# Mutating a nanobody against a putative pterin-4-alpha-carbinolamine dehydratase

The starting design is a 114-residue nanobody (VHH) that sits across the strands and neighboring loops of its target, a putative pterin-4-alpha-carbinolamine dehydratase from Ephemeroptericola cinctiostellae.

Target sequence: MVDVSDELKNSVECLSGWDHDVLFSMIHKTFVFKNFNQAFGFMTRVALYAEQVNHHPDWRNAWNTVHVILTTVDVGGLTIKDVAMAEFMDGVHSQIQAF

Starting nanobody: QVQLQESGGGLVQAGGSLRLSCAASGSISIINAMGWYRQAPGKQREFVAISLIVTIMIAGSVKGRFTISRDNAKNTVYLQMNSLEPEDTAVYYCNVLTPTNKYWGQGTQVTVSA

Modelled complex:
């Protein structure tokens, strides 16, 4: 397990609505949408970003809900890529909710 | 409420194997992650292995020796521990993540003698 820096821990703590385990090995959040169309649109937008940055979430969708766990598997813990992904997801979620 | 029942701990000689089980029961609709942490005397609890929604993550210190598997129909996670070393001696705790809550087991003692 890679030791998580204080800077990374602070970045994680600044995320809204994301929970972490006691060792900062992963973060997770559940996104709820109006309908399936929005949930799938969210996942589609995130998937394009994920492929562009070569960093992919561990996630599941059922109807209007997307359950997300973020971690960097080859490191065995959190990295700045997980924080960046969380911020991107929050941005997409906010854009979808605004319309 | 979710209840966790851990089993499979005990005393084993170095080089031996154990298989831990953790069964979740109660008011469960969905389990997103199930896994194992451990705590040796006088040390902080540390991550061992977890079955996430799709993939798995295993601590570097046990990679190649421990494997994790999950039976979603039984809401049960397993930790197969091979090539055990005295340094693996700890209380092993089951951890379960649902969409709304985290749950911890009571812990099961694993002792590896030289």
């Amino acid at each position: 397990m890679v030791d998580v820096s204080d800077e990374l821990k602070n970045s994680v703590e600044c995320l809204s609505g994301w929970d972490h385990d006691v060792l900062f090995s992963m973060i997770h959040k559940t996104f709820v949408f109006k309908n399936f169309n929005q949930a799938f649109g969210f996942m589609t937008r995130v998937a394009l970003y994920a492929e562009q940055v070569n960093h992919h979430p561990d996630w599941r969708n059922a109807w209007n809900t997307v359950h997300v766990i973020l971690t960097t598997v080859d490191v065995g813990g959190l990295t700045i890529k997980d924080v960046a992904m969380a911020e991107f997801m929050d941005g997409v979620h906010s854009q979808i909710q605004a319309f | 409420q979710v209840q966790l029942q851990e089993s499979g701990g005990g005393l084993v000689q170095a080089g031996g194997s154990l298989r831990l089980s953790c069964a979740a029961s109660g008011s469960i609709s969905i389990i997103n992650a199930m896994g194992w942490y451990r705590q040796a005397p006088g040390k902080q609890r540390e991550f061992v292995a977890i079955s996430l929604i799709v993939t798995i993550m295993i601590a570097g210190s046990v990679k190649g020796r421990f494997t994790i598997s999950r039976d979603n129909a039984k809401n049960t996670v397993y930790l197969q521990m091979n090539s055990l070393e005295p340094e693996d001696t700890a209380v092993y705790y089951c951890n379960v993540l649902t969409p709304t809550n985290k749950y911890w087991g009571q812990g099961t003692q694993v002792t590896v003698s030289a």

Numbering is sequential along each chain and follows no antibody scheme. All structures and binding outcomes here are computed predictions, not measurements.

In the binder's CDR2 loop, the backbone of I53, V54 and T55 hydrogen-bonds to target D58, while I50, L52, I53 and M57 supply nonpolar packing. I30 in CDR1 rests on target R60. In CDR3, L97 and P99 cover target H28, I69 and H67, and K102 hydrogen-bonds to the backbone of target H20. From the framework, Y37 hydrogen-bonds to target D21 and touches target L23, and F47 meets target M1.

Each round mutates the running best, initially this design. Mutations are always in the binder.

## Round 1: L52T

L52T in CDR2 is predicted to be harmful. The leucine lies against target D58 and I69, and the variant has no reliable pose. Threonine is shorter and more polar, so it probably covers target I69 less well.

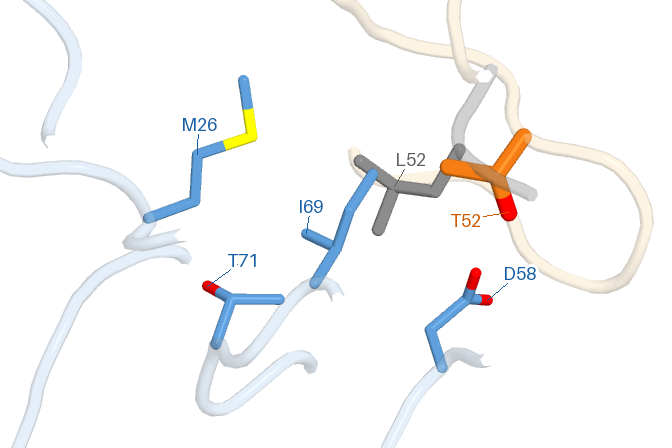
L52T laid onto the earlier pose near target M26, D58, I69 and T71, with the old side chain gray, the new one orange and target residues blue. Throughout, dashed lines are the polar contacts of just the one model drawn; a bond that most other predictions lack is treated as absent in the text.

## Round 2: M57K

M57K, also in CDR2, is expected to reduce affinity. Methionine rests on target T71 and G76, whereas the lysine variant cannot be placed with confidence. The side chains are similar in length, which suggests that the cost comes from bringing a charge against this uncharged patch.

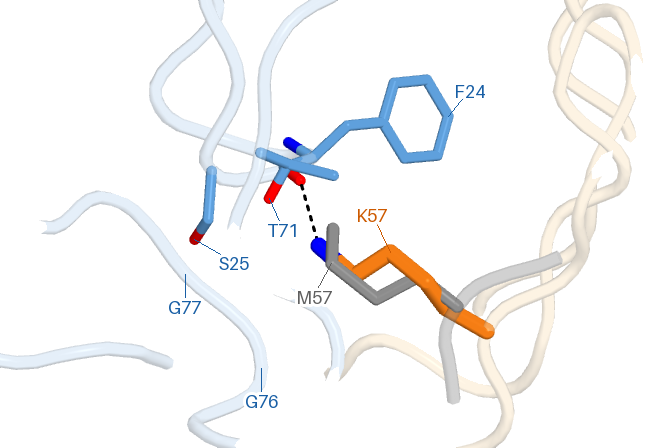
M57K beside target F24, S25, T71 and G76.

## Round 3: I30S and M57K

Pairing I30S with M57K is disfavored by the calculation. Serine removes most of the CDR1 side chain that leans on target R60, and no dependable complex emerges. Since M57K is unfavorable alone, the serine's own effect is unknown.

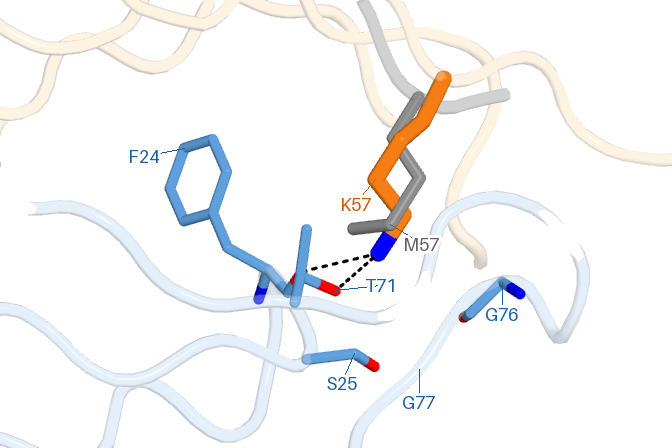
M57K with target F24, T71, G76 and G77.

## Round 4: L97V

L97V in CDR3 is predicted to be harmful. Leucine reaches target H28 and I69, but with valine the binder's placement is uncertain. Both residues are nonpolar, so reach or shape is the likely issue: valine is shorter and branches closer to the backbone.

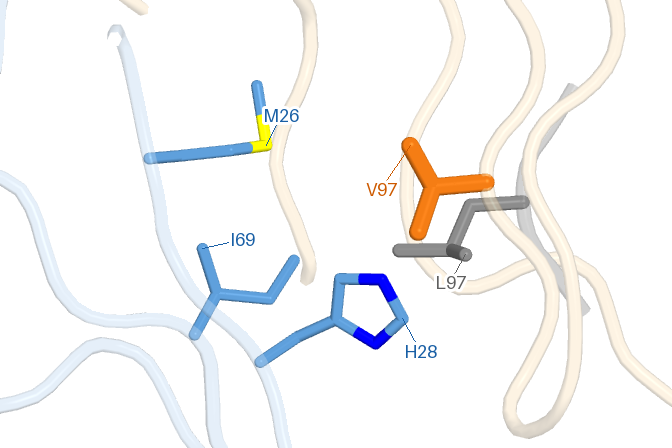
L97V near target M26, H28 and I69.

## Round 5: I53L and V54T

Together, I53L and V54T are expected to reduce affinity. Both CDR2 positions hold target D58 through their backbone, and I53 also nestles among target D58, W59, R60, H67 and I69. Leucine's different branching may fit this site less well, but without a trustworthy pose or separate variants, neither mutation can be blamed.

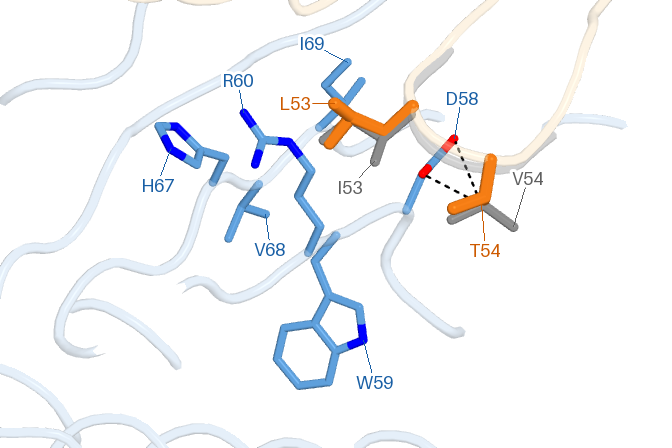
I53L and V54T among target D58, W59, R60, H67 and I69.

## Round 6: I53N and I56Y

The CDR2 pair I53N and I56Y is disfavored by the calculation. Asparagine puts a polar amide in place of the well-packed I53, while tyrosine enlarges a residue that only grazes target V73. Lost nonpolar packing is a plausible cause, although the new contacts are unresolved.

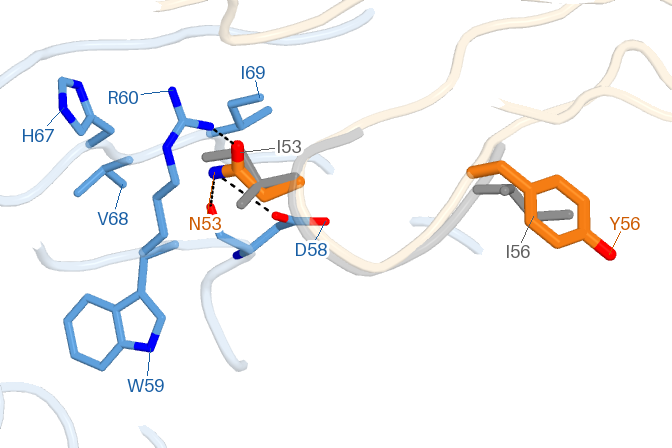
I53N and I56Y with target D58, W59, R60, H67 and I69.

## Round 7: V54T and M57K

V54T with M57K is predicted to be harmful. Threonine could in principle keep valine's backbone bond to target D58, but the modelled complex is too uncertain to tell. The lysine near target T71 and G76 may be enough to explain the result.

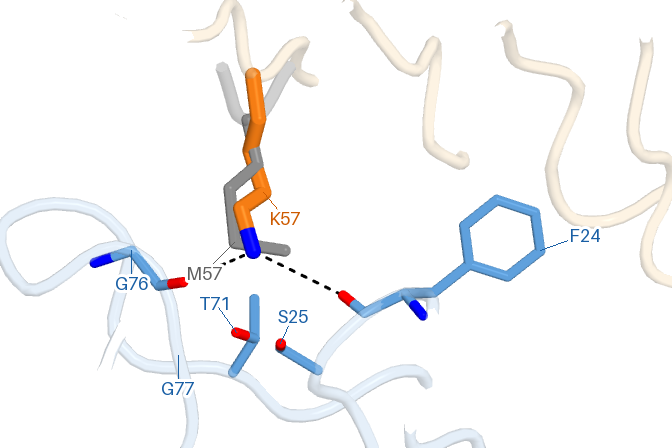
M57K alongside target F24, S25, T71 and G76.

## Round 8: I30D and M57S

Combining I30D and M57S is expected to reduce affinity. Small polar residues replace the nonpolar ones lying on target R60 and on target T71 and G76. Aspartate might seem a natural partner for the arginine, yet no credible pose supports such a salt bridge.

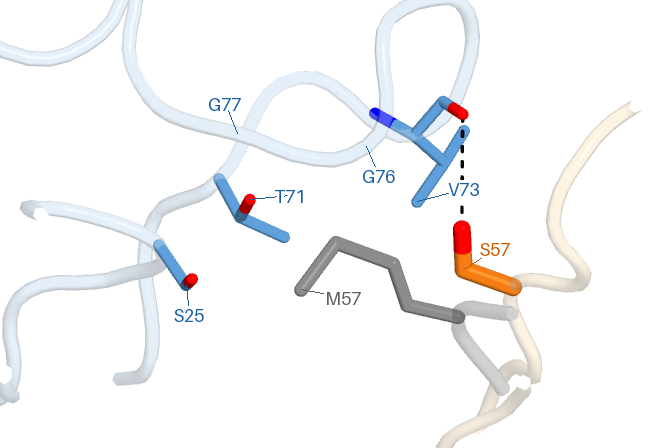
M57S near target S25, T71, V73 and G76.

## Round 9: I56L and P99Y

I56L plus P99Y is disfavored by the calculation. Binder I56 hardly reaches target V73, while P99 in CDR3 sits against target H67. Replacing proline with a bulky aromatic residue could loosen or crowd that loop, though the variant's position is unclear and the two effects cannot be separated.

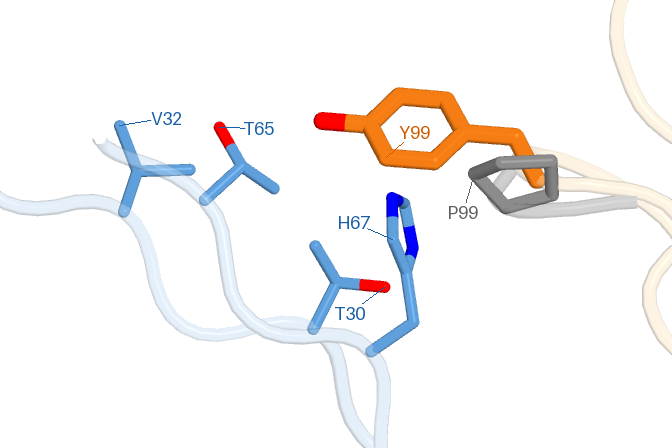
P99Y beside target T30, V32, T65 and H67.

## Round 10: N32Q and L97Y

N32Q and L97Y are jointly predicted to be harmful. N32 in CDR1 only brushes target R60, H67 and I69, and glutamine lengthens it while staying polar. Tyrosine may be too large for the leucine's place on target H28 and I69, but there is no reliable structure to check.

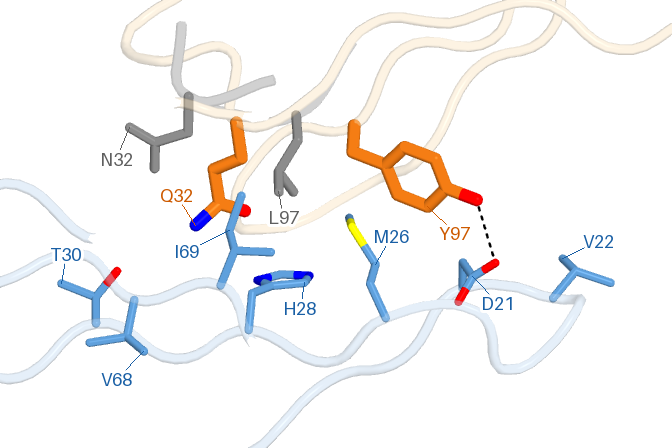
N32Q and L97Y with target D21, M26, H28 and I69.

## Round 11: L52F and I53V

L52F with I53V is expected to reduce affinity. Both original side chains press on target D58 and I69; one now grows and the other shrinks, and the pose becomes uncertain. Nonpolar character alone seems insufficient in this part of CDR2.

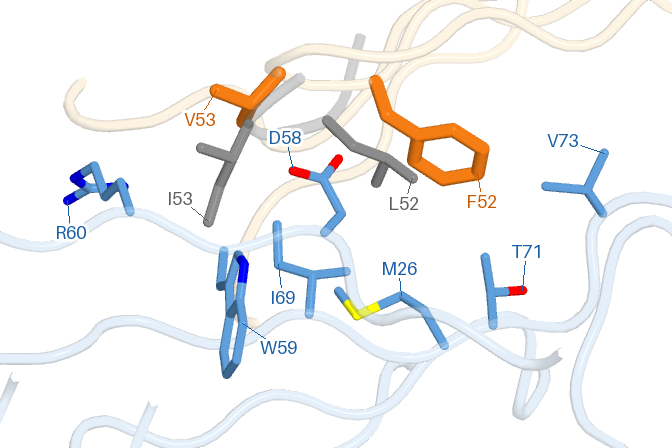
L52F and I53V near target M26, D58, W59, R60 and I69.

## Round 12: N32P

N32P is disfavored by the calculation, so the starting design remains the running best. Asparagine has little contact with target R60, H67 and I69 to lose, and the variant yields no firm placement, so contacts do not explain the result. Proline may distort the CDR1 backbone.

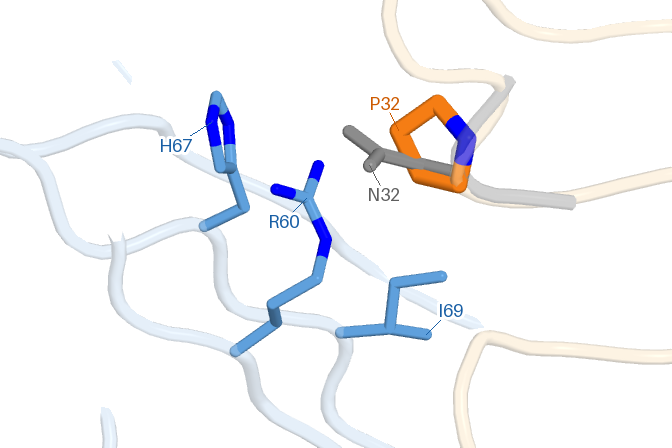
N32P laid onto the earlier pose beside target R60, H67 and I69.

## Round 13: N32L

N32L is expected to enhance affinity greatly, and the variant becomes the running best. Where asparagine only skims the surface, leucine settles against target H67. A branched nonpolar side chain can cover a histidine ring without the cost of burying an amide, which probably contributes to the gain.

Elsewhere, binder K102 gains a salt bridge to target D21, while F47 leaves target M1, I50 leaves target M26 and L97 leaves target I69. The improvement belongs to this single mutation, though it may act partly through these shifts.

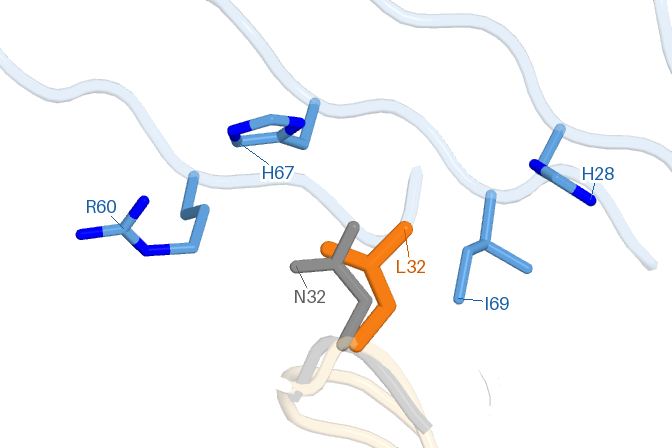
N32L among target H28, R60, H67 and I69.

## Round 14: L97S and P99W

Adding L97S and P99W to the N32L design is predicted to be very harmful. These positions provide the CDR3 packing on target H28 and H67, and the variant has no convincing pose. Serine may be too small to replace leucine, and tryptophan too bulky to replace proline.

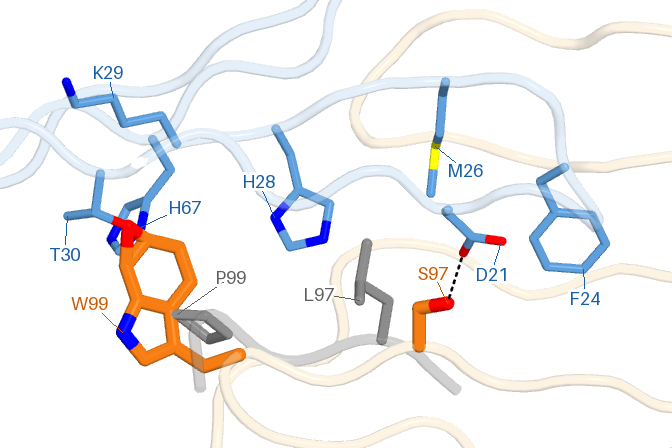
L97S and P99W near target M26, H28, T30 and H67.

## Round 15: L32K and V54Y

L32K with V54Y is strongly disfavored by the calculation. The binder adopts a different pose, with its residue 32 moving from target H67 to target M26. Y54 keeps the backbone bond to target D58 and lies on target D58, W59, R60, H67 and I69, the site I53 occupies in the starting design. Its new contacts thus appear to come at the expense of the earlier arrangement.

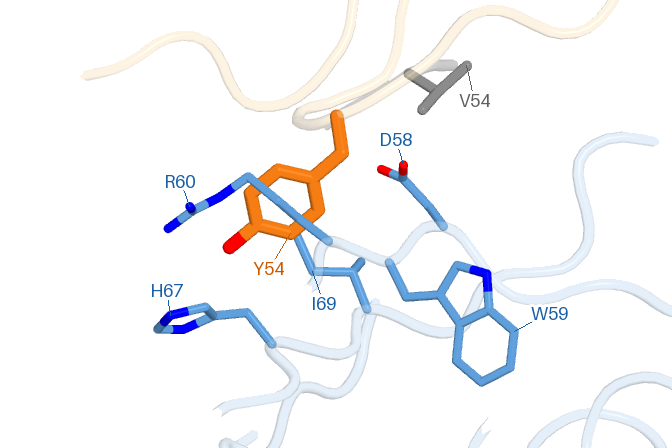
V54Y with target D58, W59, R60, H67 and I69.

## Round 16: A33L and M57L

A33L and M57L together are expected to reduce affinity sharply. In CDR1, A33 scarcely meets target I69, whereas L33 contacts target M26. Binder residue 57 trades target T71 and G76 for target F24 and V73. These nonpolar pairings look reasonable and do not explain the large setback.

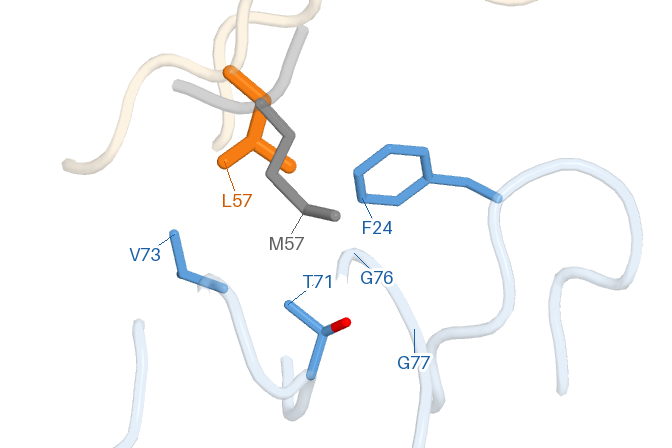
M57L beside target F24, T71, V73 and G76.

## Round 17: L52M and T55R

L52M with T55R is predicted to be helpful, and both join N32L in the running best. Methionine keeps leucine's contact with target I69 and extends to target T71, as its longer, flexible chain may allow. Arginine retains the backbone bond to target D58 but exchanges threonine's side-chain hydrogen bond for packing against that residue. Its charge may suit the acidic neighbor, although no salt bridge appears.

Binder I50 regains target M26, W104 meets target V22, and K102 swaps its salt bridge with target D21 for a hydrogen bond to the backbone of target H20. Neither mutation can be credited alone.

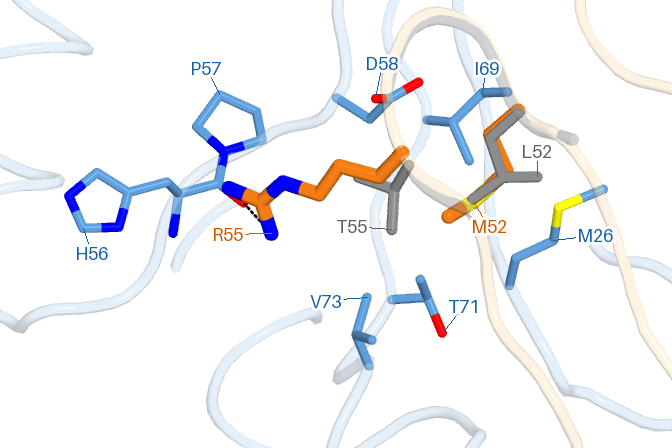
L52M and T55R near target H56, P57, D58, I69 and T71.

## Round 18: V54T and M57A

V54T with M57A is favored by the calculation, and both are carried forward. Threonine resembles valine in shape and keeps the backbone bond to target D58, while its hydroxyl adds a hydrogen bond to the same residue. Alanine gives up methionine's contacts with target S25, T71, V73 and G76 and touches target F24.

Binder Y37, F47 and I50 also close around target F24, perhaps because alanine leaves room for the ring. Y37 loses its bond to target D21, K102 its bond to target H20, and W104 its contact with target V22. V54T also appears in the disfavored pairs of rounds 5 and 7, so its partner or the background matters, and its own contribution is not isolated.

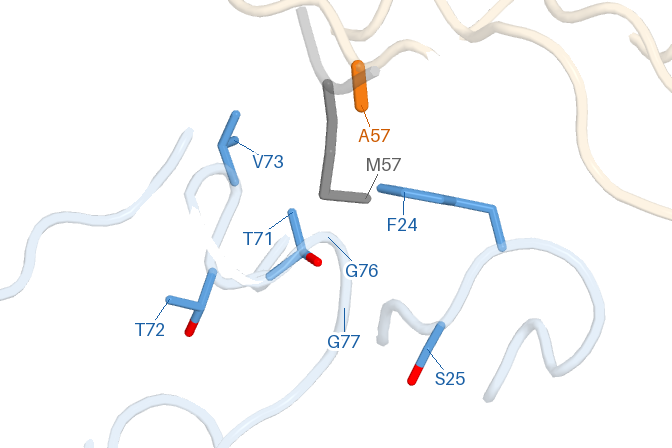
M57A with target F24, S25, T71, V73 and G76.

## The resulting design

The overall best carries N32L, L52M, V54T, T55R and M57A. It is predicted to be far better than the start, and its interface is modelled with confidence. Here binder M52 also touches target F24, R55 hydrogen-bonds to the backbone of target H56 and P57, K102 forms a salt bridge with target D21, and Y37 and W104 rest on target L23.

Final sequence: QVQLQESGGGLVQAGGSLRLSCAASGSISIILAMGWYRQAPGKQREFVAISMITRIAIAGSVKGRFTISRDNAKNTVYLQMNSLEPEDTAVYYCNVLTPTNKYWGQGTQVTVSA

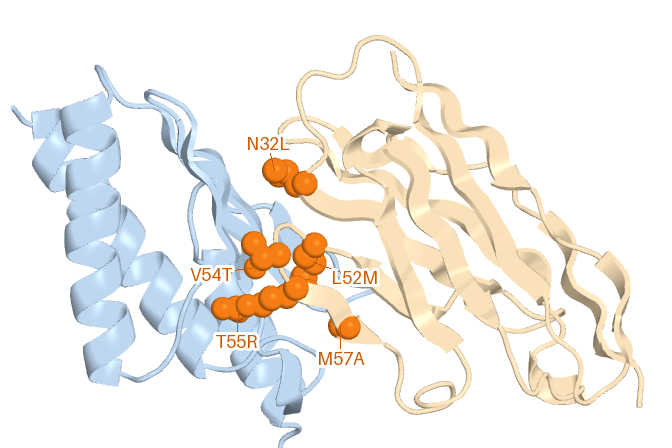
The whole final complex, with the target pale blue, the binder pale orange and side chains that differ from the start as orange spheres.

## What this target wants from a binder

The predictions favor closely fitted nonpolar side chains over the target's strands. Binder I53 sits among target D58, W59, R60, H67 and I69, with I30 on target R60, L97 on target H28 and P99 on target H67. Leucine at binder position 32, also against target H67, is the clearest single gain.

Around target D58, they favor CDR2 backbone hydrogen bonds, with a small hydroxyl-bearing residue at binder position 54 and arginine at 55. Around target F24, they favor a nonpolar enclosure of binder Y37, F47 and I50, with a flexible methionine at 52 and a small alanine at 57. The support for these CDR2 substitutions comes from pairs of mutations.

The changes to avoid on their own are threonine at binder position 52, lysine at 57, valine at 97 and proline at 32. Every pair that replaces binder I30, I53, L97 or P99 is also disfavored, so the predictions support keeping those residues in place.